# Side-chain swaps in a nanobody against a nucleotidyltransferase domain-containing protein

Target, nucleotidyltransferase domain-containing protein: MRVERVLREFVEECKKRFGENLVSVVLFGSRVKGYASEFSDYDVLIIAKDLPDIKERLDLVSSIEDKIFEKYRIKISSILLEPEEIFEPINPLLFGVLTGHKVLFGREKFNENLSKAKKWIDKMDPVYFEGGREWRIKDLI

Starting nanobody, numbered sequentially: QVQLQESGGGLVQPGGSLRLSCAASGTTVSSSNMGWYRQAPGKERELVASIFVDSSPYYAESVEGRFTISRDNVKNTLYLQMNSLKPEDTAMYYCRDYRSKSWGQGTQVTVSS

The two are predicted to dock like this:
Amino acid sequence: MRVERVLREFVEECKKRFGENLVSVVLFGSRVKGYASEFSDYDVLIIAKDLPDIKERLDLVSSIEDKIFEKYRIKISSILLEPEEIFEPINPLLFGVLTGHKVLFGREKFNENLSKAKKWIDKMDPVYFEGGREWRIKDLI
Amino acid sequence: QVQLQESGGGLVQPGGSLRLSCAASGTTVSSSNMGWYRQAPGKERELVASIFVDSSPYYAESVEGRFTISRDNVKNTLYLQMNSLKPEDTAMYYCRDYRSKSWGQGTQVTVSS
Repeated sequence: MRVERVLREFVEECKKRFGENLVSVVLFGSRVKGYASEFSDYDVLIIAKDLPDIKERLDLVSSIEDKIFEKYRIKISSILLEPEEIFEPINPLLFGVLTGHKVLFGREKFNENLSKAKKWIDKMDPVYFEGGREWRIKDLI
Repeated sequence: QVQLQESGGGLVQPGGSLRLSCAASGTTVSSSNMGWYRQAPGKERELVASIFVDSSPYYAESVEGRFTISRDNVKNTLYLQMNSLKPEDTAMYYCRDYRSKSWGQGTQVTVSS
């Protein structure tokens, strides 16, 4: 309950920052896959339009992350990308997200963007390796 | 098509002030994510400040507290107020529209005693 409220507040702060440019917010990593400790970060992918270049994004959301940490002592670690940087062309990060994720905002848009990647995924039949396990990506979409 | 035109650069003594302007056409400054960048000779272009749709600013550490980014909806113009200027602020300054990825031509700022 407490964590869900915190993640909702994080999403609301992202909505304020990016407005209609915010596409999706996706929880992934150890907190979703069931091997997190109580001290593990919450790994979050933020997909938004009209961003500065990647090297300039590091601090764009840090004020939001810091506010959450100061108020709740919950550490959120964000990756901020444009749709063109993860779906077209496909970014290997997407494979790691697909093996275990929860969409916090923008489920419909996330699925729409995944559909753009489907033809390539079906053709190339990519596999992903993590933790000694092999994943066929087309089975996850 | 987006066109951006910077102005307001010049020569100023250390501790002085300048206000840069970026007149925009083909995009609406009040609803755009935009930024100011600078490039000193022999260095890479670096982000100085950004302004987002919610009007939240971002500043590079080297300019925070001295520079202020703002915009004027009526004039469709982005501004950079630069106070307490240092020789290290000497550079060509550019504005950028993040949606179109467009750049302006730049305006030179020289801080020299």

All structures and binding effects were computed rather than measured, and they may be mistaken.

## Y98E/R99M

Compared with the starting design, Y98E/R99M was computed to be strongly negative for binding. In the binder's CDR3, Y98 had rested against target D50, L51 and P52, and R99 had formed a salt bridge with D50. The candidate could not be placed reliably on the target. Losing the ring, losing the salt bridge and bringing an acid near D50 could each have contributed.

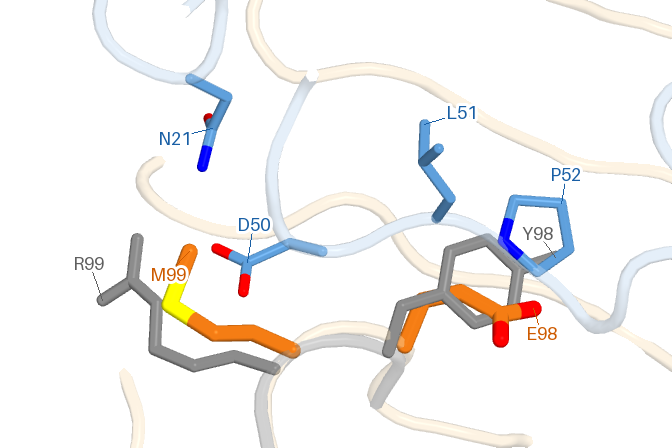
Y98E/R99M on the earlier pose, with old side chains in gray, new ones in orange, and target N21, D50, L51 and P52 in blue. In every panel, a dashed line is a polar contact in that particular model; a bond that most other predictions lack is treated as absent in the text.

## D54N/S56Q

The binder bearing D54N/S56Q was predicted to engage the target far less tightly than the starting design. In CDR2, D54 had lain against target K16 and R17, and S56 against R17. No dependable pose emerged. Removing a negative charge beside two basic residues may have hurt, but the swaps were not tested separately.

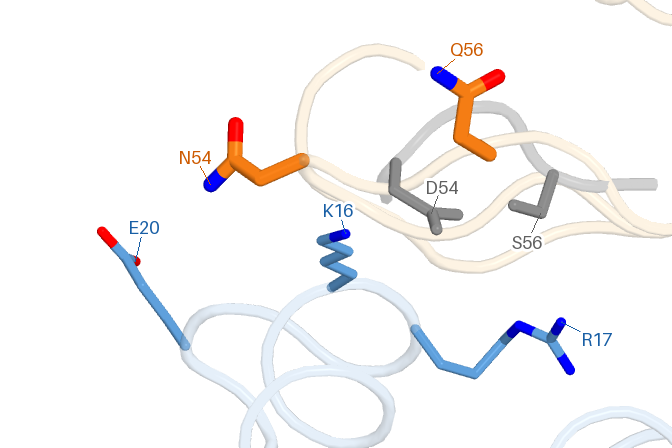
D54N/S56Q with target K16, R17 and E20.

## S56E

Per the model, S56E probably enhanced recognition of the target greatly, and it was carried forward. Binder S56 had touched target R17, whereas the glutamate lay against K16 and shared a backbone-to-backbone hydrogen bond with it.

The whole pose shifted. Binder F52 moved from target R17 to F18, binder N33 gained a hydrogen bond to N21, and binder D54 left K16 and R17. An acid plausibly suited this basic helix end, but no salt bridge appeared, so the benefit may have come from the new seating.

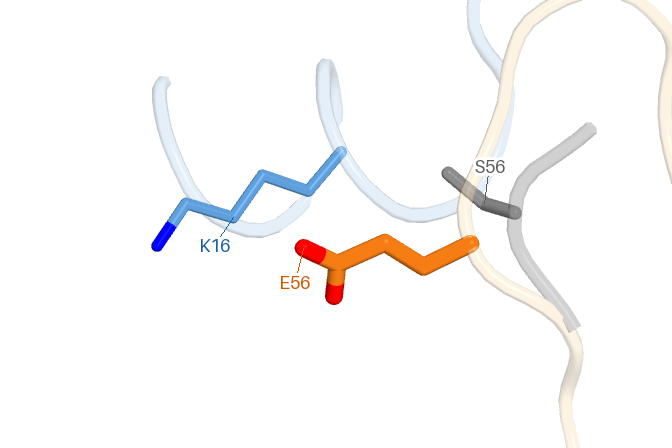
S56E with target K16, the old binder laid onto the new pose.

## V53N

The computed effect of V53N on binding was negative relative to the best design so far. The CDR2 valine had only grazed the target from F18 to N21, while the asparagine formed a hydrogen bond to E20. Binder S55 gained contact with target R17, but binder E56 stopped packing against K16. The added bond apparently did not offset the changes around it.

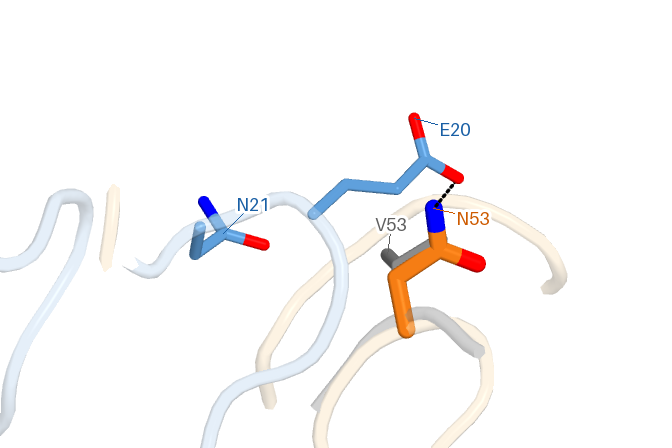
V53N with target E20 and N21.

## Y58I

With Y58I, the binder was expected to hold the target much less tightly than the best design so far. The CDR2 tyrosine had spanned target R17, D59 and L60, and isoleucine reached only the last two. Despite some new contacts elsewhere, binder F52 lost F18 and L51, and binder N33 lost its bond to N21. Giving up the reach to R17 may have unsettled the neighboring packing.

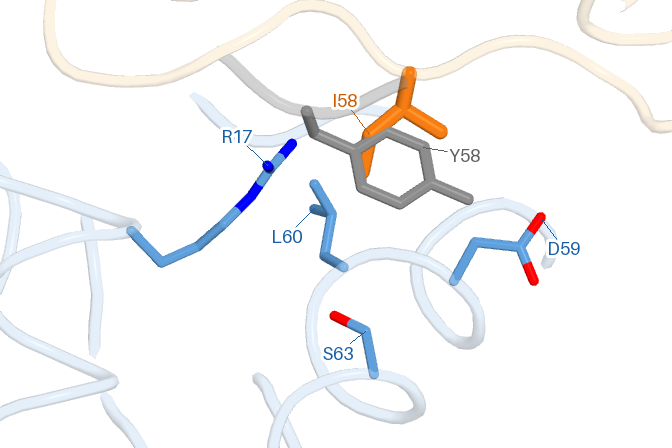
Y58I with target R17, D59, L60 and S63.

## S55I

In the model, S55I probably impaired recognition severely. Binder S55, in CDR2, had formed a hydrogen bond to the backbone of target R17. The candidate had no credible pose. A bulky, branched, nonpolar side chain may have been hard to fit so close to the target's main chain.

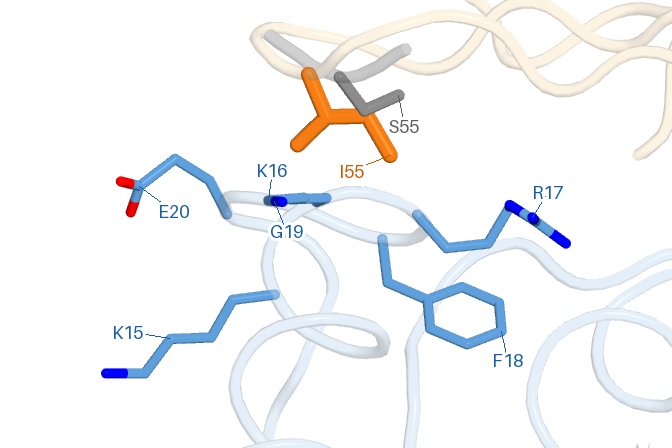
S55I with target residues K15 to E20.

## R96K

R96K was computed to be about flat for binding, and the best design so far kept its arginine. This CDR3 residue had formed a salt bridge with target D53, and lysine paired with both D53 and target E56. Binder K101 also reached D53, while the bridge between binder E44 and target K55 disappeared. Either positive side chain appeared to suit this acidic patch.

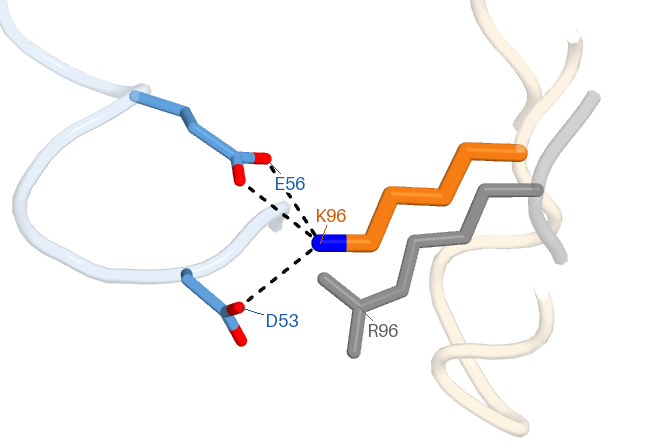
R96K with target D53 and E56.

## N33A/V53N

The binder bearing N33A/V53N was predicted to engage the target more tightly than the best design so far, and both swaps were retained. In CDR1, N33 had formed hydrogen bonds to target N21 and the backbone of K49 and D50. Alanine kept only the packing against D50. Binder N53 again bonded to target E20, where valine had made little contact.

Because V53N alone had been unfavorable, N33A evidently changed the balance, perhaps by letting the binder settle around the new bond. N33A was not tested alone, and the contacts did not explain why shedding its hydrogen bonds helped.

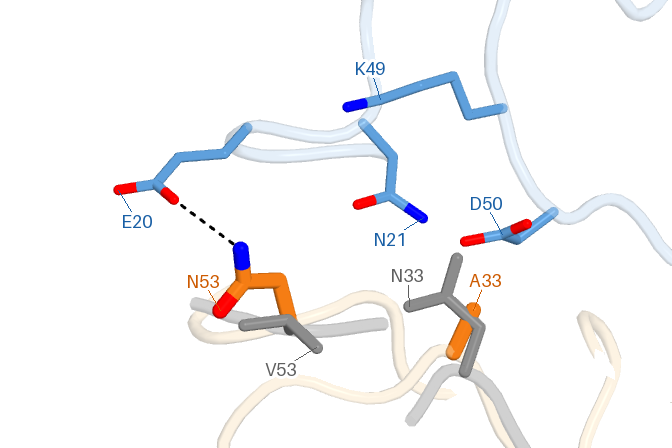
N33A/V53N with target E20, N21, K49 and D50.

## E56Y

The model indicated that E56Y probably improved recognition, and it joined the best design so far. Like the glutamate, the tyrosine lay against target K16. Binder N53 gained a hydrogen bond to the K16 backbone, while binder S55 lost its bond to the R17 backbone. Negative charge was therefore not required at position 56, and the ring may have offered a broader surface to the lysine's hydrocarbon stem.

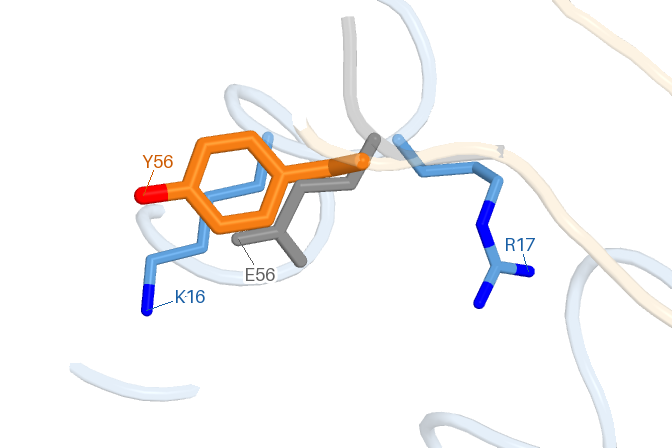
E56Y with target K16 and R17.

## Y98R

Against the best design so far, Y98R was computed to be strongly negative for binding. Binder Y98 had covered target D50, L51 and P52, and the arginine candidate yielded no trustworthy pose. A charge complementary to D50 seemingly could not replace a flat ring against this loop.

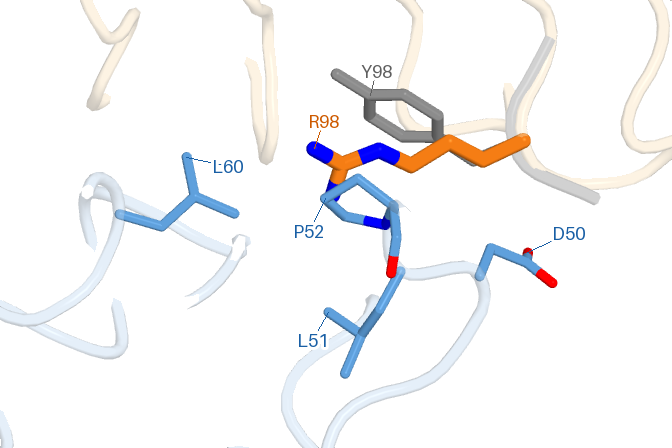
Y98R on the earlier pose, with target D50, L51, P52 and L60.

## Y58D

With Y58D, the binder was expected to engage the target about as tightly as the best design so far, which remained unchanged. Aspartate gave up the tyrosine's packing on target D59 and L60, but formed a salt bridge with R17 and a hydrogen bond to S63. Binder R96 gained a bridge to target E56, and binder Y98 lost D50. Polar contacts appeared to compensate for the ring. Tyrosine and aspartate both touched R17, which the poorer isoleucine had not.

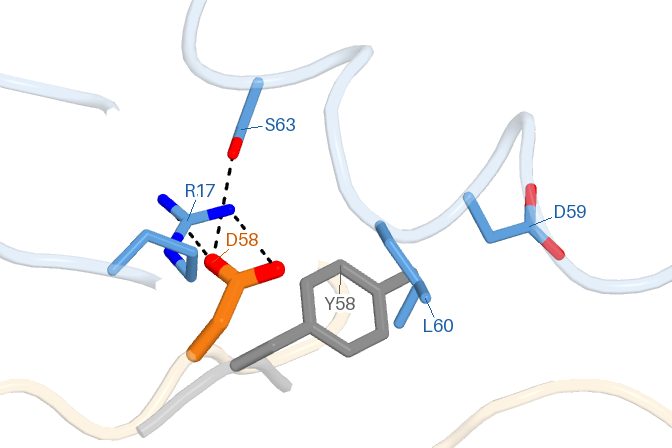
Y58D with target R17, D59, L60 and S63.

## F52M/Y98I

Per the model, F52M/Y98I probably impaired recognition greatly. Binder F52 had sat among target F18, N21, L51 and L60, and binder Y98 against D50, L51 and P52. No reliable pose was found. Both replacements were hydrophobic, which suggested that aromatic shape mattered at one or both sites.

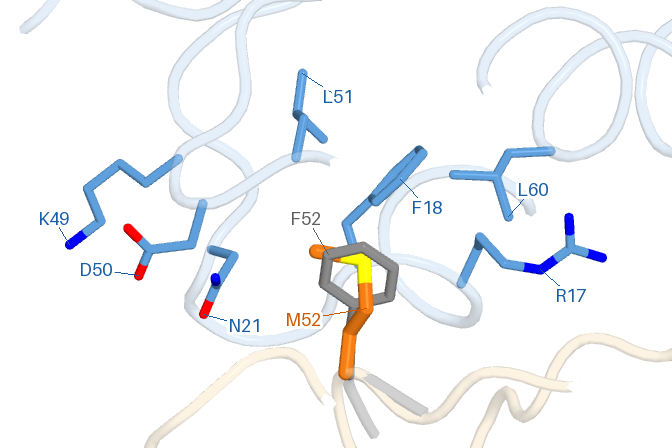
F52M on the earlier pose, with nearby target residues including F18, N21, L51 and L60.

## Y98P

The computed effect of Y98P on binding was strongly negative. The candidate lacked the tyrosine's broad face against target D50, L51 and P52, and it could not be positioned with confidence. Proline also restricts the backbone and may have distorted CDR3, although the missing aromatic ring was common to every swap here.

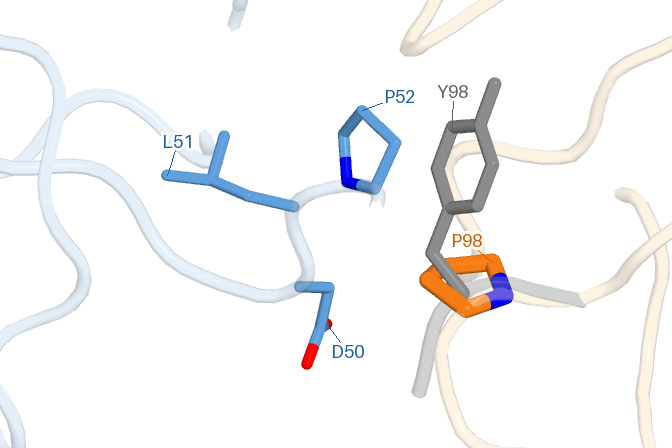
Y98P on the earlier pose, with target D50, L51 and P52.

## D54R

The binder bearing D54R was predicted to hold the target more tightly than the best design so far, and the swap was kept. Binder D54 had made no persistent contact in this pose, whereas arginine packed against target E20 and formed a salt bridge with it. Binder N53 traded its bond to the K16 backbone for bonds to E20, and binder E44 regained its bridge to target K55. A long, positive side chain apparently suited the acidic loop residue.

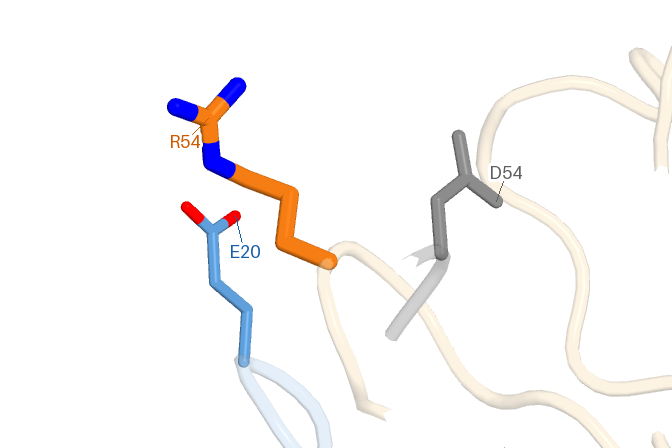
D54R with target E20, the old binder laid onto the new pose.

## R54T

In the model, R54T probably impaired recognition, so arginine stayed. Threonine lost the packing and salt bridge with target E20 and merely brushed K16, F18 and G19. Binder N53 also lost its backbone bonds to E20 and N21. This supported the inference that reach and positive charge at position 54 helped secure CDR2.

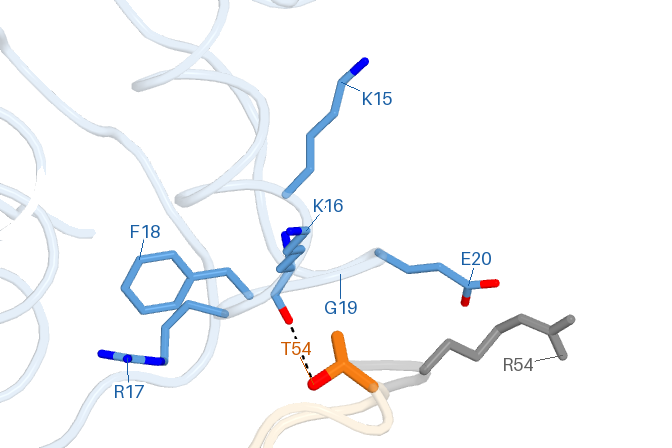
R54T with target residues K15 to E20.

## The final design

The best design overall carried N33A/V53N/D54R/S56Y. It was predicted to bind far better than the starting nanobody, with a confidently modelled interface.

Final nanobody: QVQLQESGGGLVQPGGSLRLSCAASGTTVSSSAMGWYRQAPGKERELVASIFNRSYPYYAESVEGRFTISRDNVKNTLYLQMNSLKPEDTAMYYCRDYRSKSWGQGTQVTVSS

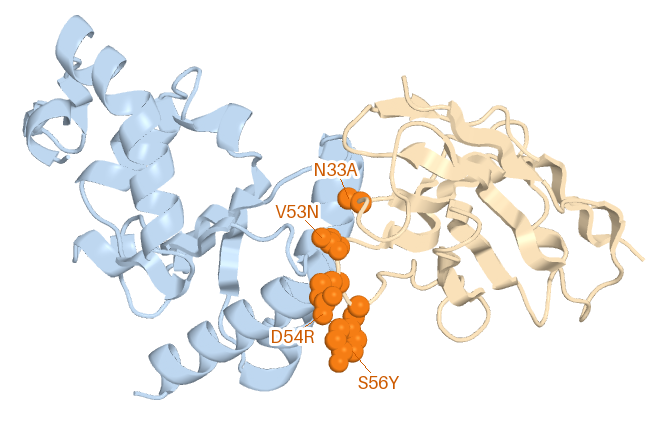
The final complex, with the target in pale blue, the binder in pale orange and the changed side chains as orange spheres.

## What the target wants from a binder

The predictions favored aromatic binder residues around target L51: F52 against F18, N21, L51 and L60, and Y98 against D50 to P52. Every candidate that replaced Y98 fared far worse, while F52 was changed only alongside it.

In the binder's CDR2, they favored tyrosine at 56 against target K16, arginine at 54 opposite E20, and asparagine at 53 bonded to E20 when paired with alanine at 33. Position 58 accepted tyrosine or aspartate, both reaching target R17. Position 96 accepted arginine or lysine opposite target D53. The unchanged framework residues Y37 and L47 packed against target E56, and E44 paired with target K55.

The predictions argued against isoleucine at 55 or 58, a short side chain at 54, and loss of the ring at 98. Extra hydrogen bonds or salt bridges did not by themselves ensure better predicted binding.